The target is a DUF4174 domain-containing protein from Roseimaritima, possibly a single domain of it.

Target sequence: MSDPNAFQPVLVIVDGAPALWRLSEPVEGSQSDGGALALAVFSDAERANQYGQSELGAGRFRIETPDPQVTVRVLAACVQQGVAVAVLNPTGTTAGRAFDLKAILRRVREQLRAGEPLQF

Starting nanobody binder, numbered sequentially along the chain: QVQLVESGGGLVQAGGSLRLSCTASGYPISRATMAWYRQAPGKERELVAAISRSGSINYADSVKGRFTISRDNTKNTVSLQMDSLKPEDTAVYYCNARPTSPTTGEIKHFWGQGTQVTVSS

A model of the two together, with the target as the first chain:
Amino acid sequence: MSDPNAFQPVLVIVDGAPALWRLSEPVEGSQSDGGALALAVFSDAERANQYGQSELGAGRFRIETPDPQVTVRVLAACVQQGVAVAVLNPTGTTAGRAFDLKAILRRVREQLRAGEPLQF
Amino acid sequence: QVQLVESGGGLVQAGGSLRLSCTASGYPISRATMAWYRQAPGKERELVAAISRSGSINYADSVKGRFTISRDNTKNTVSLQMDSLKPEDTAVYYCNARPTSPTTGEIKHFWGQGTQVTVSS
Repeated sequence: MSDPNAFQPVLVIVDGAPALWRLSEPVEGSQSDGGALALAVFSDAERANQYGQSELGAGRFRIETPDPQVTVRVLAACVQQGVAVAVLNPTGTTAGRAFDLKAILRRVREQLRAGEPLQF
Repeated sequence: QVQLVESGGGLVQAGGSLRLSCTASGYPISRATMAWYRQAPGKERELVAAISRSGSINYADSVKGRFTISRDNTKNTVSLQMDSLKPEDTAVYYCNARPTSPTTGEIKHFWGQGTQVTVSS
């Protein structure tokens, strides 16, 4: 049976960088007063496109489905920039499911070593 | 499976003190960020204080210097000491736990039922 919690890394790219989503609640290691920024990730291109259209507007974004090695680099870069959380399939009003980004990076590296597909 | 039970609320005069407690079952709080939120009638729920797994603490500006959050991992309890209480602190206070799954990394939120704090002048 497929793991329904497996990570699927479809990304929305804005100005050459992955889209971020503002959390309303504090996260581990955060000192912010209003919330932290999270990496937005999507289970499929349709959800990513809906997000880009509604939140960013046509022509302001593109959709990427990075291969596993590129995915690791994107996640690691986000962690280095202080992004602590990934949110799966956010909309304009809901975060969807949230994940600790360092834990997700560890899972993606393990999936790569085992030869498994990247999934949520 | 995670259950949070708040206690320690009540009626107190302005300038007084209360200590809220939240006891968790079904999960060791040492592995979660624990927080207190409050909600006054007609207002949105707001963060009051949070304490991370590593002990980092964050307070709302309105309560800094008056409230102290602490955790006791052996009793699986998080507490909020509230001193110099003001009528503006009147609200239902909610305990919140944010465990991270060790397997998937997913962050979930669990809430207690809340305890009423009423501060009269």

All structures and outcomes below are computed rather than measured, and real binding may differ.

## Design 1: P99V

With P99V in the binder's CDR3, the design is predicted to bind more tightly than the starting sequence. The starting nanobody cannot be placed reliably on the target, and V99 makes no consistent contact with it, so direct interactions do not explain the gain. Proline restricts the backbone and lacks an amide hydrogen, and replacing it may let CDR3 adopt a shape that better suits the target. This design becomes the baseline, the best so far, on which the next changes are made.

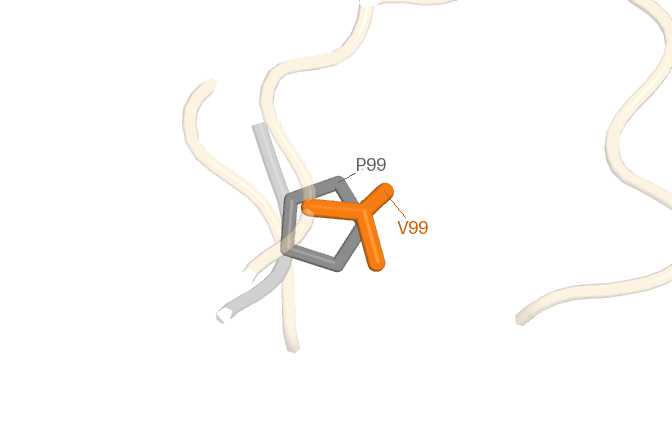
P99V, with no target residue near enough to draw; in the close-ups, the old side chain is gray, the new one orange and target residues blue. Here and below, any dashes link polar atoms that lie close in one sampled model; the text counts only contacts that most of the models share.

## Design 2: Y59E and H109F

Computed binding goes down when Y59E in CDR2 is combined with H109F in CDR3. The binder's Y59 only grazes target D33, and E59, which brings a like charge toward that aspartate, has no lasting contact. Binder H109 both rests against target E25 and hydrogen-bonds to it, whereas phenylalanine can keep only the packing.

The binder also repositions. Its R98 trades a salt bridge with target E25 for one with target D100, while its T33 and Y37 gain hydrogen bonds to target E28 and the backbone of target P26, respectively. Either change could be responsible for the decline, and neither is kept.

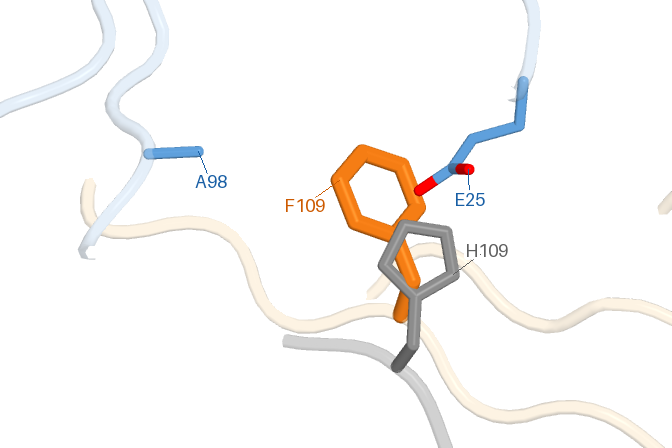
H109F beside target E25 and A98.

## Design 3: N58Q and I107L

Pairing N58Q in CDR2 with I107L in CDR3 sharply decreases predicted affinity. In the baseline, binder N58 lies at the fringe of target P26 and D33. Binder I107 is more engaged, fitting against V85, A98 and F99 on the target's strands and forming a main-chain hydrogen bond with A98. The variant has no dependable placement, so its contacts cannot be compared. The extensive contacts of I107 make that position the likelier cause, but this pair cannot establish it. Both changes are dropped.

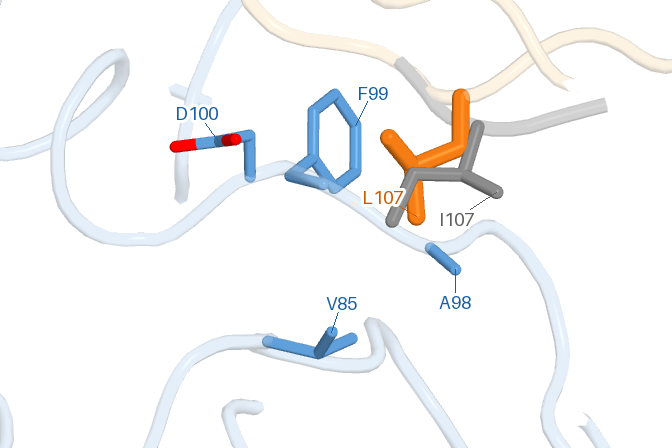
I107L among target V85, A98, F99 and D100.

## Design 4: R53Q and T104S

R53Q in CDR2 and T104S in CDR3 together leave computed binding about the same. Binder R53 forms a salt bridge with target E28, and the neutral glutamine no longer engages the target. Binder S104 retains the hydrogen bond that T104 makes to target R107, as expected for a bond that uses the binder's backbone. The salt bridge appears dispensable in this baseline, although the two changes could offset each other. The baseline is unchanged.

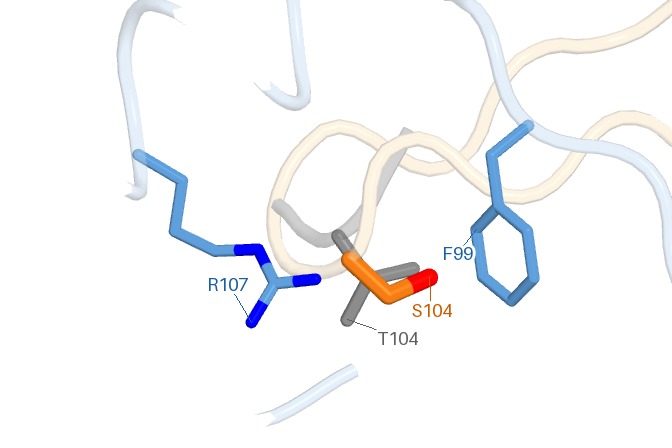
T104S near target F99 and R107.

## Design 5: N58Y

A design carrying only N58Y in CDR2 is predicted to bind more weakly. The light contact of binder N58 with target P26 and D33 disappears, and the tyrosine finds no steady partner. The binder settles differently, losing the salt bridge from its R98 to target E25 and the packing of its H109 on the same glutamate. In this setting, the larger ring seems to disturb the binder's placement without adding anything in return. The change is not carried forward.

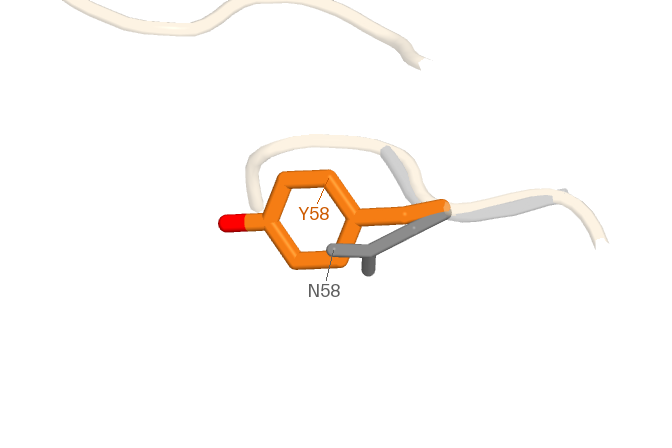
N58Y, with the old binder superimposed on the new pose and no target residue near enough to draw.

## Design 6: A50V and E106Y

Predicted affinity decreases steeply with A50V in CDR2 and E106Y in CDR3. Binder A50 makes only marginal contact with target P26, whereas binder E106 lies against target R97 and F99 and forms a salt bridge with R97. After the changes, no reliable complex is predicted. Tyrosine cannot supply the negative charge that complements the arginine, which is a plausible cause, though the added bulk of valine may also contribute. Neither change is retained.

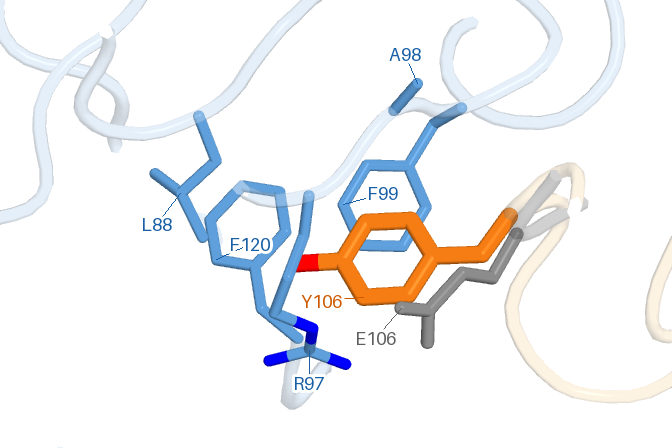
E106Y superimposed on the baseline pose, with target L88, R97, A98, F99 and F120.

## Design 7: T33F

Computed binding goes up with T33F in CDR1. Where binder T33 just reaches target E28, phenylalanine spreads across target P26, V27 and E28. Its ring probably suits this loop because proline, valine and the aliphatic part of glutamate all offer nonpolar surface.

Other contacts adjust as well. The binder's framework residue Y37 now packs against target E25 and hydrogen-bonds to it, while binder H109 gives up both interactions with that residue. The backbone of binder R53 gains a hydrogen bond to target E28, and that of binder T104 loses its bond to target R107. T33F joins P99V in the baseline.

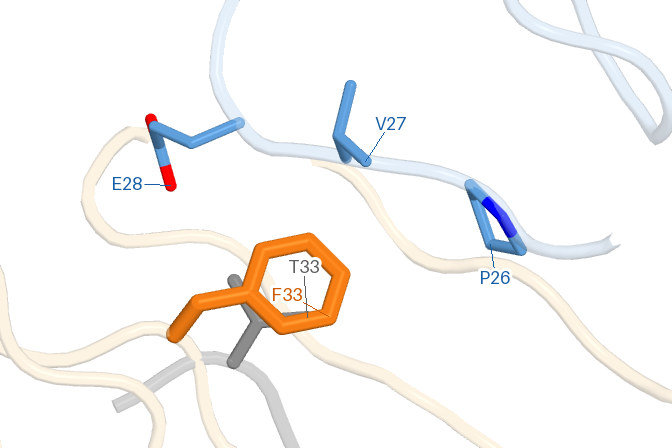
T33F alongside target P26, V27 and E28.

## Design 8: S52A and S54R

Introducing S52A and S54R into CDR2 has little effect on predicted affinity. Both binder serines sit at the edge of target E28, and their replacements remain just as peripheral. An arginine might be expected to pair with the glutamate, but no salt bridge forms, so a nearby opposite charge is evidently not enough. The baseline keeps both serines.

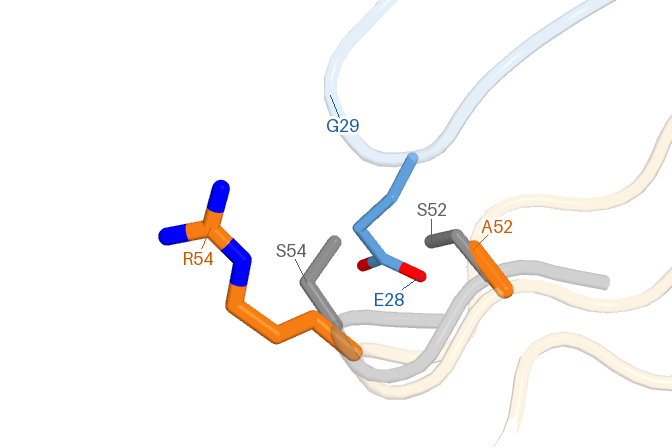
S52A and S54R near target E28 and G29.

## Design 9: E106W

With E106W alone in CDR3, the design is predicted to bind far more weakly. Binder E106 packs against target R97 and F99 and pairs with the charge of R97, while the tryptophan variant cannot be positioned with confidence. An aromatic ring could in principle stack on either target side chain, yet both tryptophan here and tyrosine in design 6 accompany the loss of a reliable complex. This suggests that the site needs the negative charge, has little room for a ring, or both. E106 is retained.

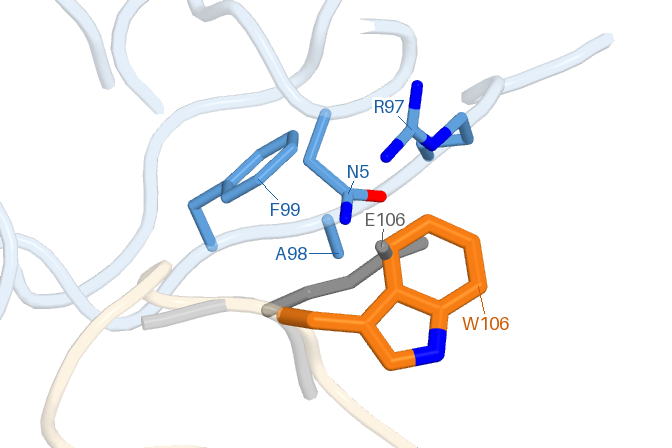
E106W superimposed on the baseline pose, with target N5, R97, A98 and F99.

## Design 10: F33Q

F33Q in CDR1 sends computed binding down by a large margin. Glutamine makes a hydrogen bond to the backbone of target P26 but does not reproduce the ring's coverage of target P26, V27 and E28. The binder shifts, its Y37 loses the hydrogen bond to target E25, and its R53 loses both packing and a backbone hydrogen bond with target E28. The phenylalanine thus appears to steady its neighbours on this loop, a role that the new polar contact does not fill. The baseline keeps F33.

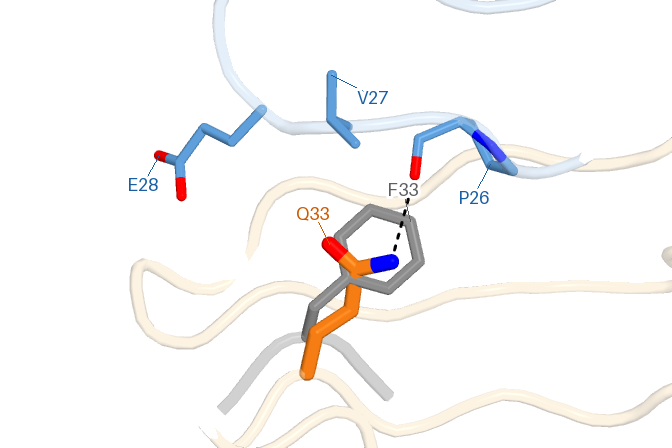
F33Q beside target P26, V27 and E28.

## Design 11: N58L and G105D

Predicted affinity is essentially unchanged by N58L in CDR2 together with G105D in CDR3. Binder N58 now rests on target P26, and leucine extends this contact to target S30, Q31 and S32. Binder D105 preserves the glycine's main-chain hydrogen bond with target D100, and adds packing against A103 and I104 and a salt bridge with R107 in the target's helical region. Elsewhere, binder S52 gains a hydrogen bond to target E28, while binder F33 loses contact with target P26.

The contacts do not explain why this broader interface brings no gain, though the cost of stripping water from the aspartate may play a part. Neither change is adopted.

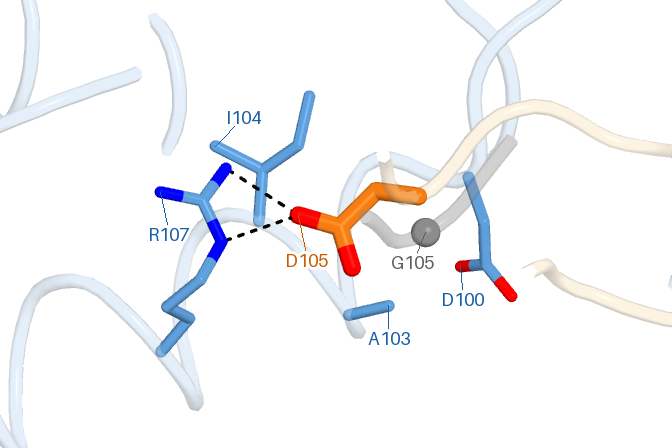
G105D with target D100, A103, I104 and R107.

## Design 12: I107L

On its own, I107L in CDR3 causes a large decrease in predicted affinity. The local differences look modest. Leucine keeps the main-chain hydrogen bond with target A98 and the packing on target A98 and F99, but touches target V85 in place of D100. Binder Y37 also stops packing against target E25.

These differences do not readily account for the size of the drop. Isoleucine branches at the β-carbon and favors an extended backbone, so its shape may better suit pairing with the target strand. The result suggests that I107L could have been enough to cause the decline in design 3. The change is discarded.

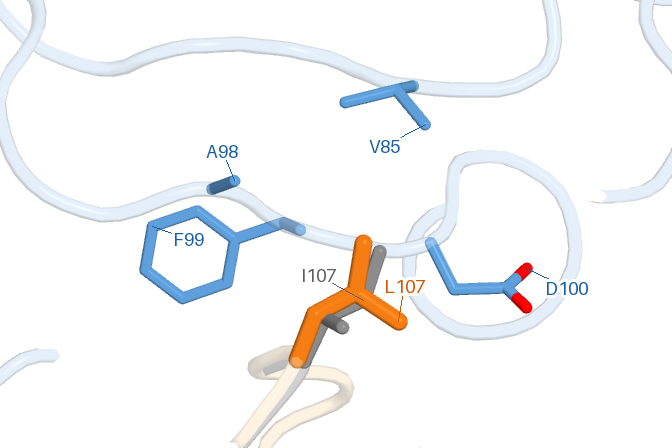
I107L against target V85, A98, F99 and D100.

## Design 13: S56R and N58Y

The design with S56R and N58Y, both in CDR2, is predicted to bind more tightly. Binder S56 has no persistent contact, whereas arginine reaches the backbone of target S30 and Q31 with hydrogen bonds and lies along Q31. Binder Y58 expands the asparagine's contact with target P26 to include target S30, S32 and D33, and hydrogen-bonds to the backbone of S30. Target D33 also gains a hydrogen bond with the backbone of binder Y59 and a salt bridge with K64 in the binder's framework.

Long side chains with polar ends seem well suited to this small-residue, polar stretch of loop, whose backbone is accessible. N58Y lowered computed binding in design 5, so its effect may depend on F33, R56 or both, and neither of the present changes can be credited alone. Both enter the baseline.

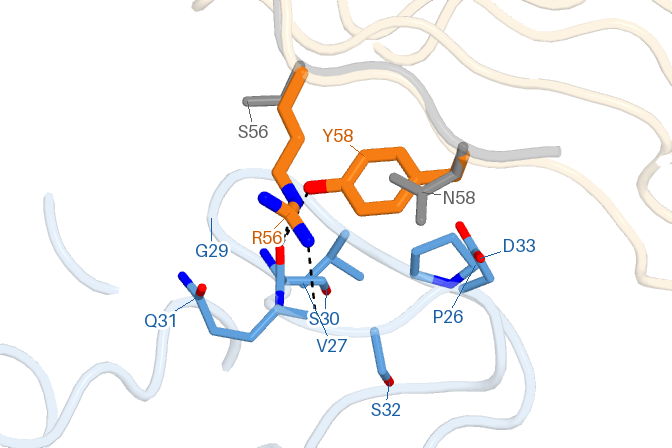
S56R and N58Y along the target loop, including P26, S30, Q31, S32 and D33.

## Design 14: R53F

Computed binding goes down with R53F in CDR2. In this baseline, binder R53 forms salt bridges with target E28 and D100, linking the loop to the strand. Phenylalanine retains the packing and backbone hydrogen bond with E28 but cannot pair with either charge. Binder S54 loses its backbone bond to target E28, and binder Y58 lets go of target S30. A new salt bridge from binder R56 to target D33 and contact between binder I107 and target V85 do not compensate.

Removing the arginine was tolerated in design 4, when its salt bridge was to E28 only. Its charge may matter more in the present arrangement, or a ring may fit less well than glutamine. R53 stays.

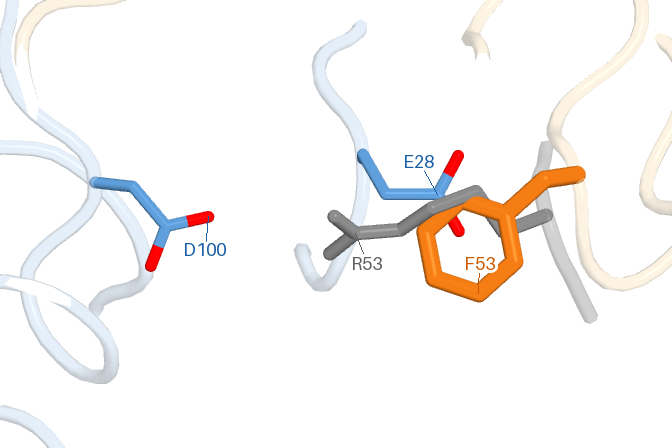
R53F with target E28 and D100.

## Design 15: R31S and R98W

Combining R31S in CDR1 with R98W in CDR3 greatly decreases predicted affinity. Binder position 31 makes no stable contact with either side chain. Binder R98, by contrast, forms a salt bridge with target E25 and a hydrogen bond to the backbone of target P26, and tryptophan replaces these with packing on target E25 and V27.

Along the same target loop, binder F33 loses contact with E28, and binder R56 and Y58 lose hydrogen bonds to the backbone of Q31 and S30, respectively. Binder S52, T104 and I107 gain contacts with target E28, R107 and V85, in that order. Loss of the R98 interactions is the likelier explanation, although R31S is not tested separately. Both changes are set aside.

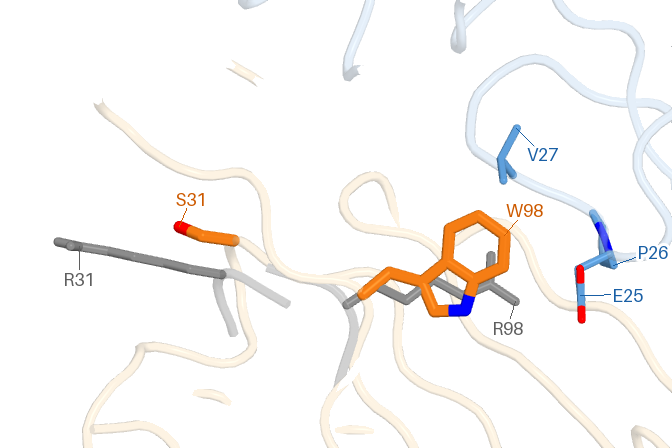
R31S and R98W, with target E25, P26 and V27.

## Design 16: F33Y

F33Y in CDR1 yields a design that is predicted to bind more weakly. Tyrosine covers target V27 and E28 just as phenylalanine does in this baseline, and its hydroxyl gains no hydrogen bond with the target. The losses lie in the binder's CDR2: the salt bridge from R53 to target D100, the backbone bond from S54 to target E28, and the bond from R56 to the backbone of target Q31. Accommodating the hydroxyl may nudge CDR2 out of position. Together with the threonine and glutamine results, this points to a preference for a wholly nonpolar ring, and F33 remains.

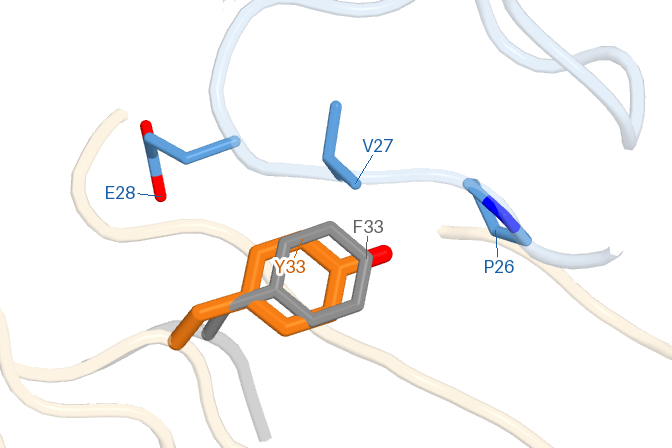
F33Y next to target P26, V27 and E28.

## Design 17: T104Q

Computed binding holds roughly steady with T104Q in CDR3. Binder T104 only skims target F99 and R107, and the longer glutamine adds an equally faint contact with target I104. Binder I107 also picks up target V85. As with serine in design 4, position 104 seems tolerant of polar replacements, probably because its side chain sits at the rim of the interface. The change is not adopted.

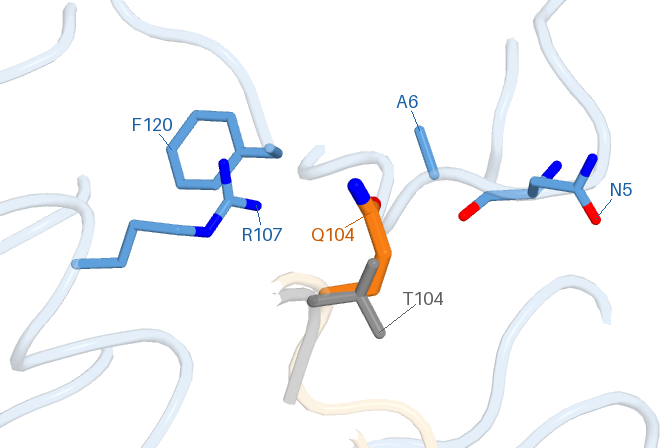
T104Q with target N5, A6, R107 and F120.

## Design 18: I107V

Predicted affinity decreases with I107V in CDR3. Valine keeps the main-chain hydrogen bond with target A98 and touches the same target residues, A98, F99 and D100, but binder T100 loses its hydrogen bond to target D100. Valine shares the β-branch of isoleucine while being a carbon shorter, so it may preserve the backbone geometry yet fill the site less completely. That would fit a milder decline than with leucine, although the two are compared with different baselines. I107 is kept.

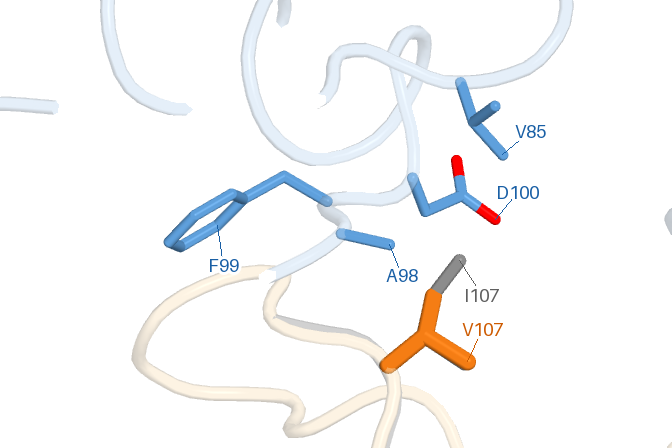
I107V against target V85, A98, F99 and D100.

## The final design

The best design overall is design 13, which carries T33F, S56R, N58Y and P99V. It is predicted to bind far more tightly than the starting nanobody, and its interface is modelled with confidence.

Final binder sequence: QVQLVESGGGLVQAGGSLRLSCTASGYPISRAFMAWYRQAPGKERELVAAISRSGRIYYADSVKGRFTISRDNTKNTVSLQMDSLKPEDTAVYYCNARVTSPTTGEIKHFWGQGTQVTVSS

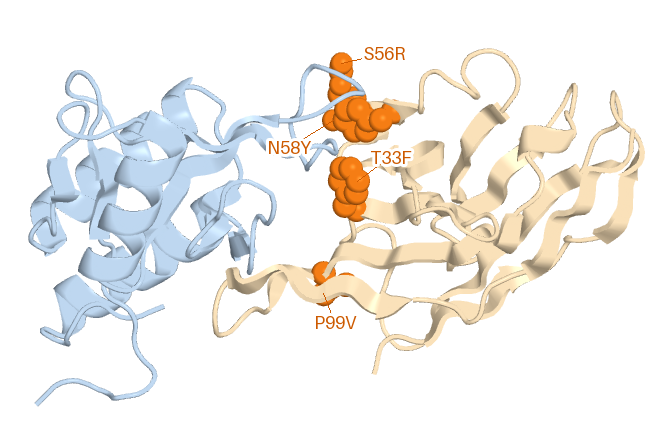
The whole final complex, with the target in pale blue, the binder in pale orange and the side chains that differ from the start as orange spheres.

## What the predictions favor

The predictions favor a binder that holds two parts of the target at once. The first is the acidic loop from E25 to D33, which is best served by a nonpolar ring surrounded by charged and hydrogen-bonding groups. Phenylalanine at binder position 33 covers target V27 and E28. Binder R98 pairs with target E25, and binder R53 bridges target E28 and D100. Binder R56 and Y58, favored as a pair alongside F33, bond to the loop's backbone around target S30 and Q31. The binder's framework also contributes, with Y37 and L47 at the E25 end of the loop and K64 at target D33.

The second is the target segment from R97 to D100, with which CDR3 pairs through the backbones of binder G105 and I107. Here the predictions favor isoleucine at binder position 107 against target A98, F99 and D100, and glutamate at binder position 106 opposite target R97. Binder T100 adds a hydrogen bond to target D100. At binder position 99, valine is preferred to proline, probably for its effect on loop shape.

The changes to avoid are aromatic replacements for the binder's charged R53, E106 and probably R98, polar groups at position 33, and even the conservative leucine or valine at position 107. The variants tried at binder positions 52, 54, 104 and 105 are tolerated but bring no predicted gain. Against this target, extra contacts alone do not ensure tighter computed binding, and a change is best judged by whether the neighbouring interactions survive it.